Target, 4a-hydroxytetrahydrobiopterin dehydratase: MPGATKLTTQQVATMIASRTPKWTQVGAAEKISRNFKFRNFNEAFGFMTRVALYAEKADHHPNWYNVYNKVDVELSTHDAGGVTEKDFSLAEKMDKIAETMGQ

Starting antibody Fv: VH: QVQLVQSGAEVKKPGASVKVSCKASGYTFTSYKMHWVRQAPGQGLEWMGYIRPKSGDTKYNEKFRGKATMTSDTSASTAYMELSSLRSDDTAVYYCARFNWMIMGLDYWGQGTTVTVSS VL: DIVMTQSPSTLSASVGDRVTITCKASQDILDELAWYQQKPGKAPKLLISDDDKLASGVPSRFSGSGSGTEFTLTISSLQPDDFATYFCQQNYGDPWTFGQGTKLEIK

Structure prediction before any mutation:
């Protein structure tokens, strides 16, 4: 679906288990979150810049916070009032990028 | 059914300008970026940039900065690309194409608009 | 710019053959590569995106693989409809770039 439909709490739990098991549901399908930790600042910032290329292409951007080697991420779709397929697609890409950078 | 219908072929002299239109139907126009791609005769494909119809934001391939101007009219579900100061090496087929973020590809293309620049 | 180099430039094959087309990126583009098919006088058609994801309505005889800098498009059993020019395209970095194309001809 273009635009995006809010998932139910059960749908989010199912998608976490099958697609993004390192992520956590926050609230009743309000957000999904994951905290990343890298070797140093350069690696954390490199992760963020690689994610930024994808996020701009996807027209969907994370709510995130970086201090030194940590990147704390929360994803949701404002127009839908909660978690959608957009959030899971972005989460999967973040997981893939992180895997290539720090295993 | 998603459809992109472009304006007809144009023959121009060097120094002129041309504005190509791309009318979209069958989907929510403001939900997808519209890209422009050119193909010179007998050549491959070259990405020119995109417009976000919802905001009007554009991004240009640096090669076409100042040459191409991309705009849209959301009430008409139409994207436009204007080429200025035409030269003979601007002769090409120009395509509009919709970027689908769910699959990460240009999933629907217009039929192409041939622009011929000759003296 | 990220240069995309396809090989071969031209490929002759018969109906039923298995063919592969390769695409090499001048730098790491993860899996952010698409394949397009173009027939003469027609617009390109999306076949595969994100390296290996088949676009809607594309026959399963088409498949993609690779990552990083080297990618392949495979057609497991050529059909008459498959004779066309094929382009790879990276959408990882600015500007987006296409390979030069591979023309697949009937033998």
């Amino acid at each position: 679906m273009p635009g995006a439909t809010k998932l139910t709490t059960q749908q989010v739990a199912t998608m976490i288990a099958s697609r993004t098991p390192k992520w956590t549901q926050v609230g009743a399908a309000e957000k999904i979150s994951r905290n990343f930790k890298f070797r140093n600042f350069n690696e954390a910032f490199g992760f963020m810049t690689r994610v930024a290329l994808y996020a701009e292409k996807a027209d969907h951007h994370p709510n995130w916070y970086n201090v030194y080697n940590k990147v704390d991420v929360e994803l949701s779709t404002h127009d839908a009032g909660g978690v959608t397929e957009k959030d899971f697609s972005l989460a999967e890409k973040m997981d893939k990028i992180a895997e290539t950078m720090g295993q | 059914q998603v459809q992109l219908v472009q304006s007809g072929a144009e023959v121009k002299k060097p120094g002129a300008s041309v504005k190509v239109s791309c009318k979209a139907s069958g989907y929510t126009f403001t939900s997808y970026k519209m890209h422009w791609v050119r193909q010179a005769p007998g050549q491959g494909l070259e990405w020119m940039g995109y417009i976000r119809p919802k905001s009007g934001d554009t991004k240009y391939n640096e090669k076409f900065r100042g040459k191409a101007t991309m705009t849209s009219d959301t009430s008409a579900s139409t994207a436009y690309m204007e080429l200025s100061s035409l030269r003979s090496d601007d002769t090409a087929v120009y395509y509009c194409a919709r970027f689908n973020w769910m699959i990460m590809g240009l999933d629907y293309w217009g039929q192409g608009t041939t622009v011929t620049v000759s003296s | 710019d990220i240069v995309m180099t396809q090989s071969p430039s031209t490929l002759s094959a018969s109906v039923g053959d298995r063919v592969t087309i390769t695409c090499k990126a001048s730098q790491d583009i993860l899996d952010e590569l698409a394949w397009y098919q173009q027939k003469p006088g027609k617009a390109p058609k999306l076949l595969i995106s994100d390296d290996d994801k088949l676009a809607s309505g594309v026959p399963s005889r088409f498949s993609g693989s690779g990552s990083g800098t080297e990618f392949t498009l495979t057609i497991s059993s050529l059909q008459p409809d498959d004779f066309a020019t094929y382009f790879c395209q990276q959408n990882y970095g600015d500007p987006w770039t296409f390979g030069q194309g591979t023309k697949l001809e009937i033998k």

The site is largely helical and rich in charge. Target K57 sits in the middle, surrounded by side chains from both antibody chains. The heavy chain (HC) meets acidic E56 and D59 and reaches toward K86 and the N-terminus, while the light chain (LC) faces K93, K96 and the nonpolar L53 and I97.

Antibody residues carry an HC or LC label, and unlabelled residues belong to the target. Numbering runs sequentially along each chain. All structures and binding outcomes here are computed rather than measured. Each round starts from the best design so far, called the parent.

Round 1 combines HC K33W/LC W96Y. The lysine hydrogen-bonds to the backbone of E56, and the tryptophan lies against K57. Predicted affinity falls sharply. The variant cannot be placed reliably on the target, so its contacts are unknown, though either replacement could disturb the centre of the site.

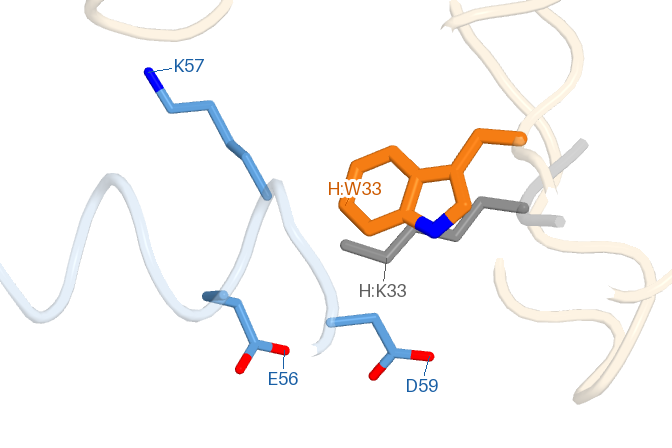
HC K33W is shown near E56, K57 and D59, with the old side chain gray, the new one orange and target residues blue. In every panel, a dashed line is a polar contact in that particular model; only those that persist from model to model count as bonds in the text.

Round 2 tries LC L30A/LC W96V, shrinking the side chains that rest on I97 and K57, respectively. This variant scores far below the parent, again without a dependable structure. Lost nonpolar packing is a plausible cause, but the two effects cannot be separated.

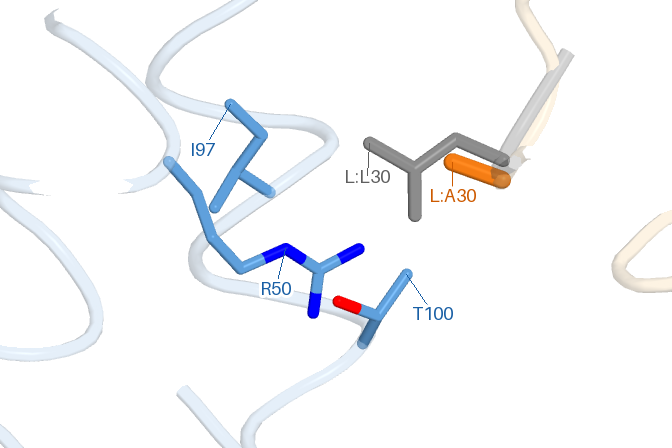
LC L30A is shown with target R50, I97 and T100.

In round 3, HC K54Y/LC D31W puts aromatic rings in place of a lysine paired with D79 and an aspartate paired with K93 and K96. The modelled interaction gets weaker. The new geometry is uncertain, but neutral rings cannot form those salt bridges, which may account for the decline.

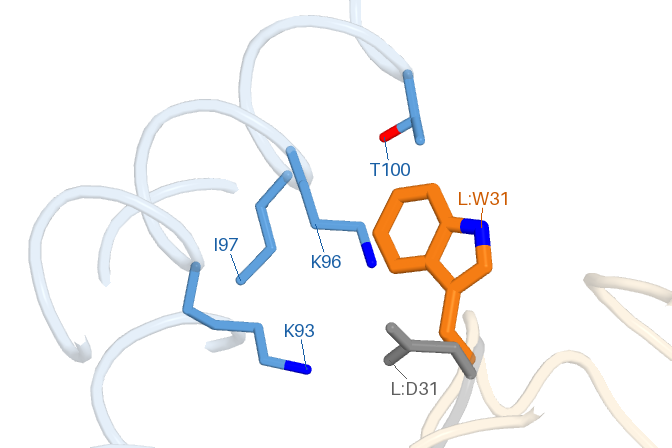
LC D31W appears beside target K93, K96, I97 and T100.

Round 4 makes one replacement in CDR-H3, HC W101D, where the tryptophan leans on A58 and K86. Predicted affinity rises sharply, and this design becomes the parent. The aspartate still touches A58 and now forms a salt bridge with K86. Pairing with that lysine appears to outweigh both the lost bulk and the nearby negative charge of D59.

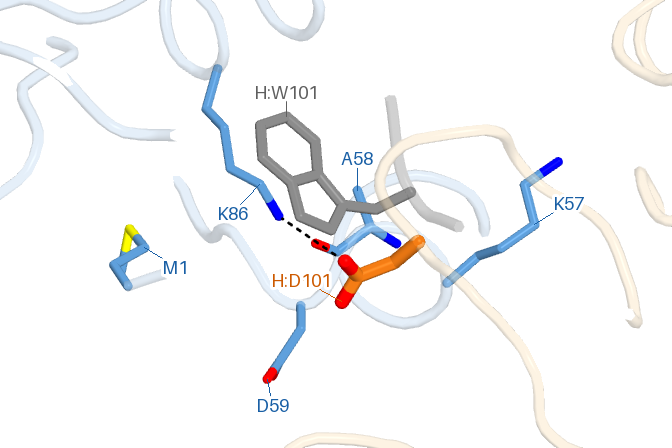
HC W101D is drawn with target A58, D59 and K86.

Round 5 brings HC S31W/HC R52K. The serine has no consistent partner, while the arginine bridges to E56 and D59. The modelled interface improves, and both replacements carry forward. The lysine keeps both salt bridges, and the tryptophan in CDR-H1 settles against M1 and P2. Nearby, HC M102 regains a contact with P2, and HC K33 adds a hydrogen bond to the K57 backbone. Covering the N-terminus may help, although neither replacement is tested alone.

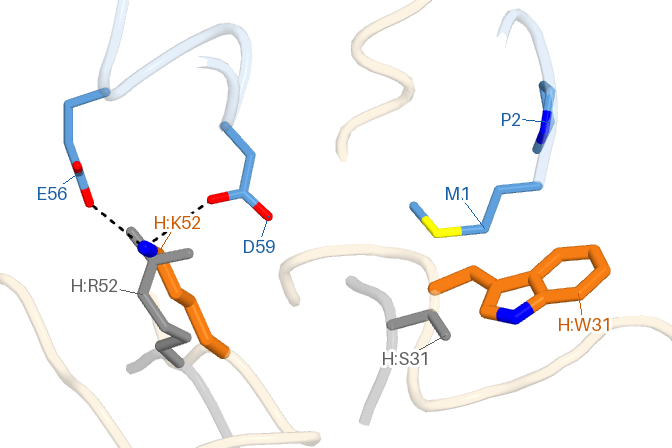
HC S31W and HC R52K are shown with target M1, P2, E56 and D59.

Round 6 tests HC K52R/LC L30E, changing that same lysine and a leucine that now only grazes K93, I97 and T100. Predicted affinity is lower. The glutamate gains salt bridges to R50 and K93, but the arginine pairs only with D59, and E56 also loses its hydrogen bonds from HC K33 and HC Y50. The new charge pairs may not make up for a looser hold on E56.

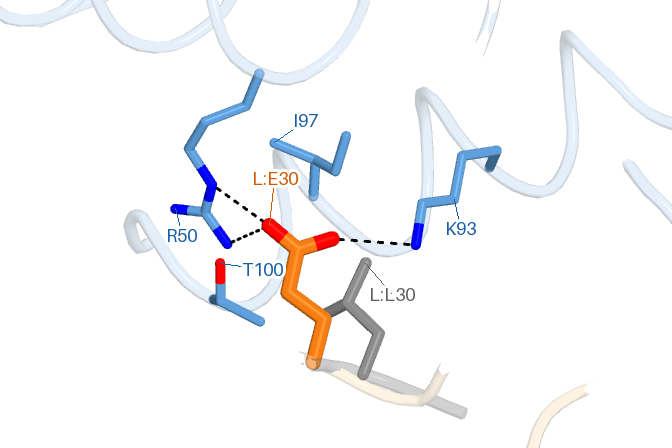
LC L30E appears among target R50, K93, I97 and T100.

Round 7 is HC D101I, replacing the aspartate that touches A58 and pairs with K86. The design scores below the parent. Isoleucine keeps the A58 contact but loses the salt bridge, supporting the idea that charge matters here.

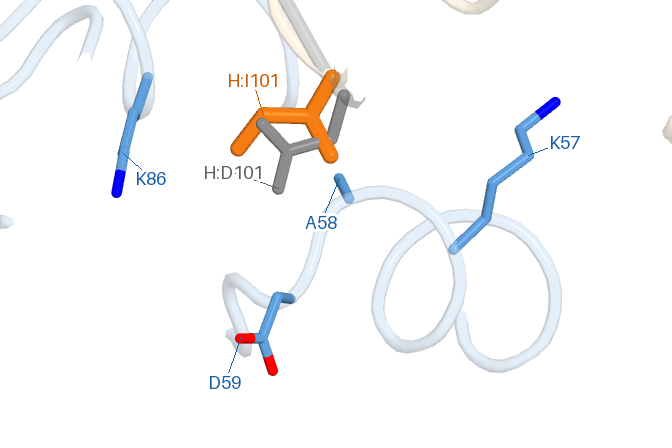
HC D101I is shown near target A58, D59 and K86.

Round 8, HC D101F/LC N91L, changes that aspartate together with an asparagine that hydrogen-bonds to K57 through both backbone and side chain. The modelled interface deteriorates badly. Phenylalanine contacts P2, A58 and K86, while leucine keeps the packing and backbone bond to K57. The K86 salt bridge and the side-chain bond to K57 disappear, as does the pairing of LC D31 with K93. Nonpolar contact seems a poor substitute for these polar links.

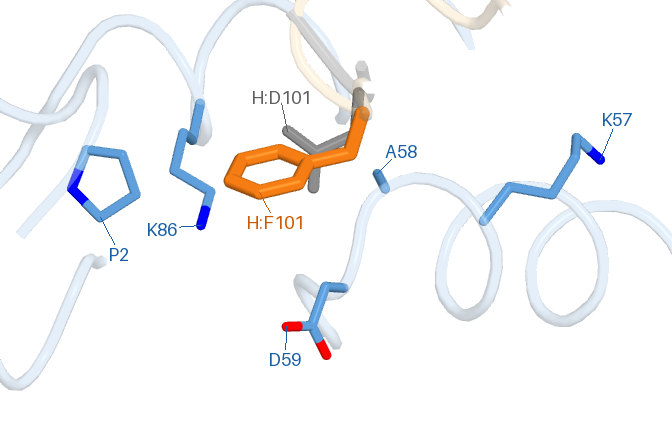
HC D101F is drawn beside target P2, A58 and K86.

Round 9 tries HC K33R on a lysine that bonds to the backbones of E56 and K57 and touches D59. Predicted affinity is about the same, so the parent stays. Arginine retains the E56 bond and rests against K57, suggesting that either long, positive side chain can serve.

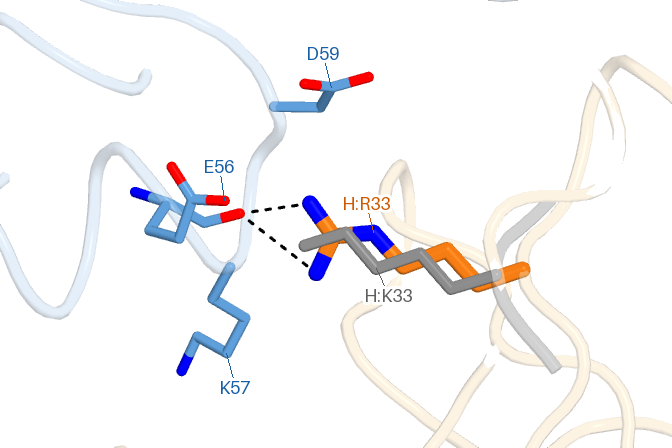
HC K33R appears with target E56, K57 and D59.

In round 10, HC W31E/LC E32D alters the tryptophan on M1 and P2 and the glutamate bridging K57 and K93. The modelled interaction weakens. HC E31 only brushes M1, and the shorter LC D32 keeps both salt bridges but loses its packing against K93. Reduced contact at either position could be responsible.

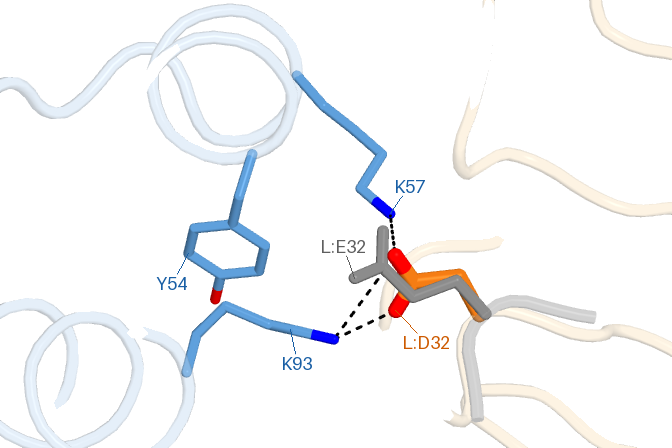
LC E32D is shown with target Y54, K57 and K93.

Round 11 introduces LC G93I in CDR-L3, where the glycine just reaches L53. The variant scores about level with the parent and is not kept. Both the isoleucine and LC Y92 now lie against L53, while HC Y50 loses its bond to E56. The added packing apparently brings little net benefit.

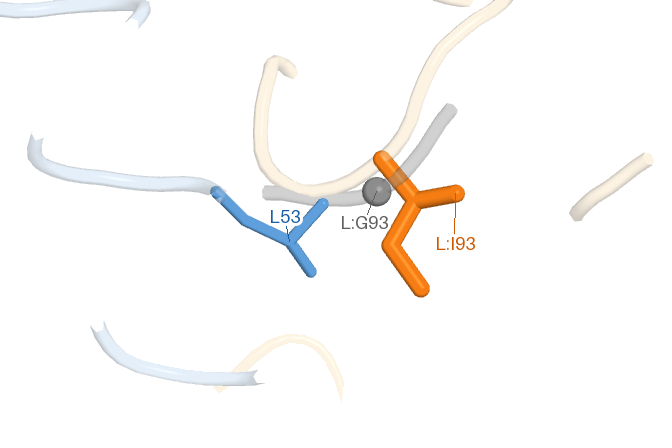
LC G93I is drawn next to target L53.

Round 12, HC W31S/HC D101W, returns the residues contacting the N-terminus and K86 to their starting identities. Predicted affinity is much lower. Serine touches M1 but not P2, and tryptophan lies on A58 and K86 without a salt bridge. This fits the proposed explanations for rounds 4 and 5.

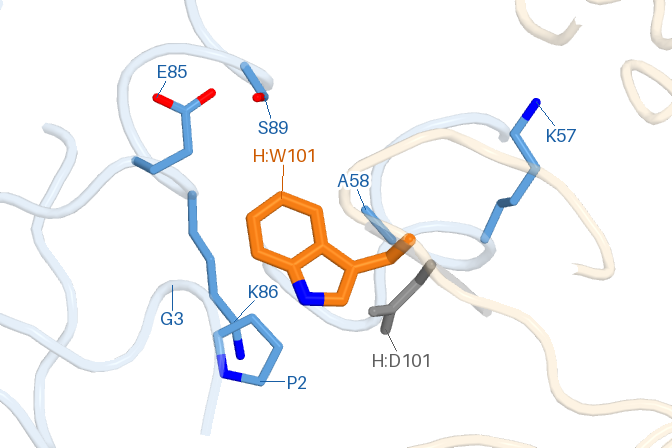
HC D101W appears among target P2, A58, E85 and K86.

Round 13 pairs HC K33R/LC G93M, revisiting the lysine on the E56 and K57 backbones and the glycine near L53. The design scores above the parent and takes its place. Arginine holds the E56 backbone, methionine only skims L53, and LC Y92 gains packing there. Since the arginine alone made little difference, the methionine or the combination probably matters, but the contacts do not show why.

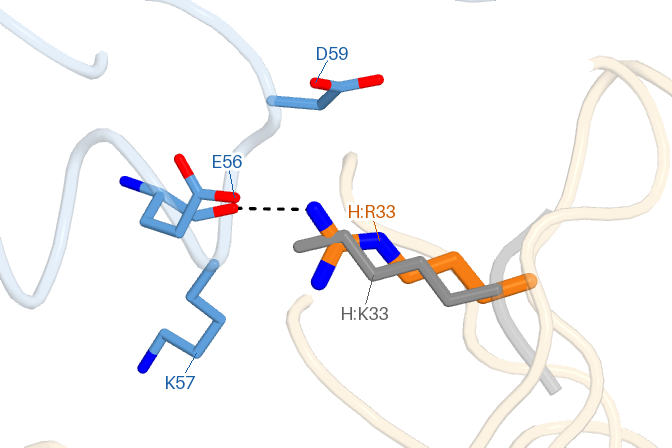
HC K33R is shown alongside target E56, K57 and D59.

Round 14 changes two neighbours with HC Y32I/HC R33N. The tyrosine rests on P2, and the arginine bonds to the E56 backbone. The modelled interaction gets much weaker. Isoleucine touches M1 instead, asparagine finds no stable partner, and HC M102 loses contact with G3. The asparagine may be too short, though losing the ring could also contribute.

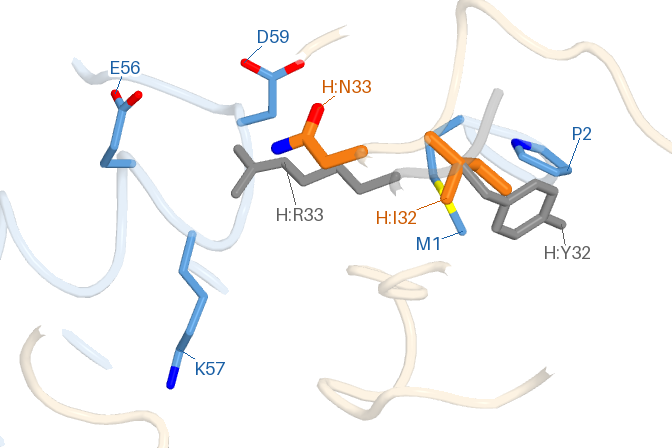
HC Y32I and HC R33N are drawn with target M1, P2, E56 and K57.

Round 15 applies HC D101I/LC N91R to the aspartate paired with K86 and the asparagine bonded to K57. Predicted affinity falls steeply. Isoleucine touches only A58, while arginine loses the side-chain bond to K57 and brings positive charge close to K93. HC F99 and HC M104 also lose contact with K57 and A58, respectively. Repulsion probably compounds the missing contacts.

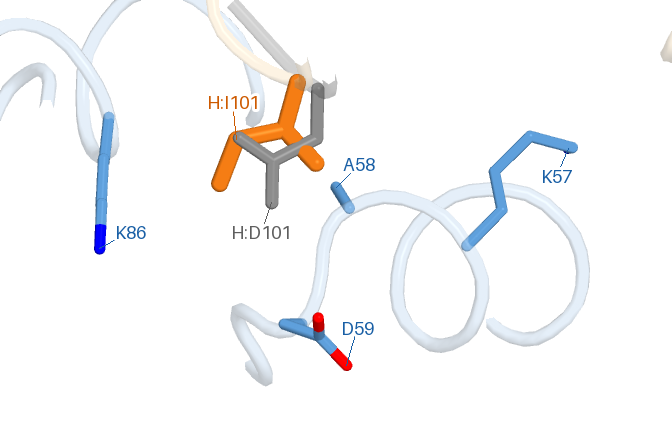
HC D101I appears with target K57, A58, D59 and K86.

Round 16 makes the single replacement HC R33T, at the arginine bonded to the E56 backbone. The modelled interface deteriorates greatly. Threonine makes only glancing contact with K57, and although HC K54 regains its salt bridge to D79, packing is lost at P2, K57 and A58. A long, flexible hydrogen-bond donor here may help seat the surrounding loops.

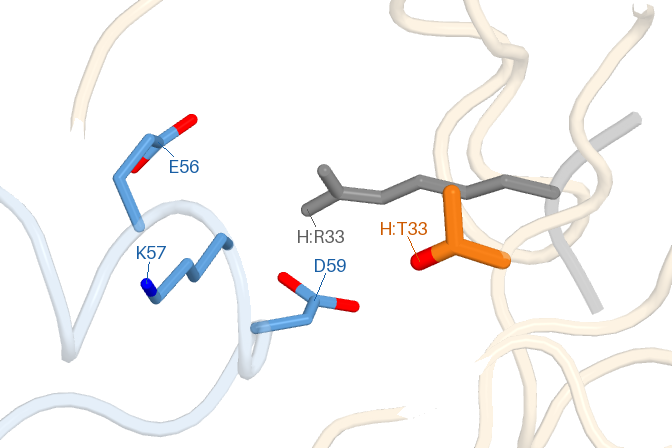
HC R33T is shown near target E56, K57 and D59.

The best design overall comes from round 13 and has far higher predicted affinity than the start. It carries HC S31W/HC K33R/HC R52K/HC W101D/LC G93M, and its interface is modelled with confidence.

Final design: VH: QVQLVQSGAEVKKPGASVKVSCKASGYTFTWYRMHWVRQAPGQGLEWMGYIKPKSGDTKYNEKFRGKATMTSDTSASTAYMELSSLRSDDTAVYYCARFNDMIMGLDYWGQGTTVTVSS VL: DIVMTQSPSTLSASVGDRVTITCKASQDILDELAWYQQKPGKAPKLLISDDDKLASGVPSRFSGSGSGTEFTLTISSLQPDDFATYFCQQNYMDPWTFGQGTKLEIK

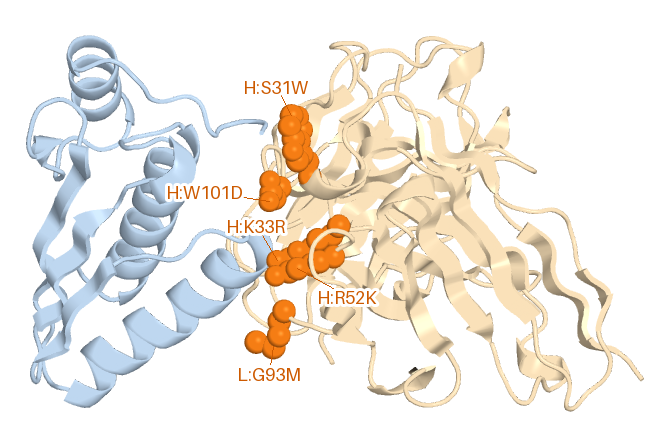
The whole complex shows the target in pale blue and the antibody in pale orange, with side chains that differ from the start as orange spheres.

Against this target, the predictions favor enclosing K57 with the nonpolar side chains of HC F99, HC M104 and LC W96, while LC N91 and LC E32 supply its polar partners. Around that core they favor matched charges: aspartate at HC 101 for K86, which is the clearest single gain, acids at LC 31 and LC 32 for the K93 and K96 patch, and lysine at HC 52 for E56 and D59. HC 33 does best with lysine or arginine reaching the E56 backbone. At the edges, the best design covers the N-terminus with aromatic rings at HC 31 and HC 32, rests LC L30 on I97, and places LC Y92 and LC M93 by L53.

The predictions argue against a short side chain at HC 33 or a hydrophobic one at HC 101. Replacing LC N91 or LC W96 also looks costly, though that evidence comes only from paired replacements. Extra packing or new salt bridges at the rim offer little predicted benefit when the central contacts loosen.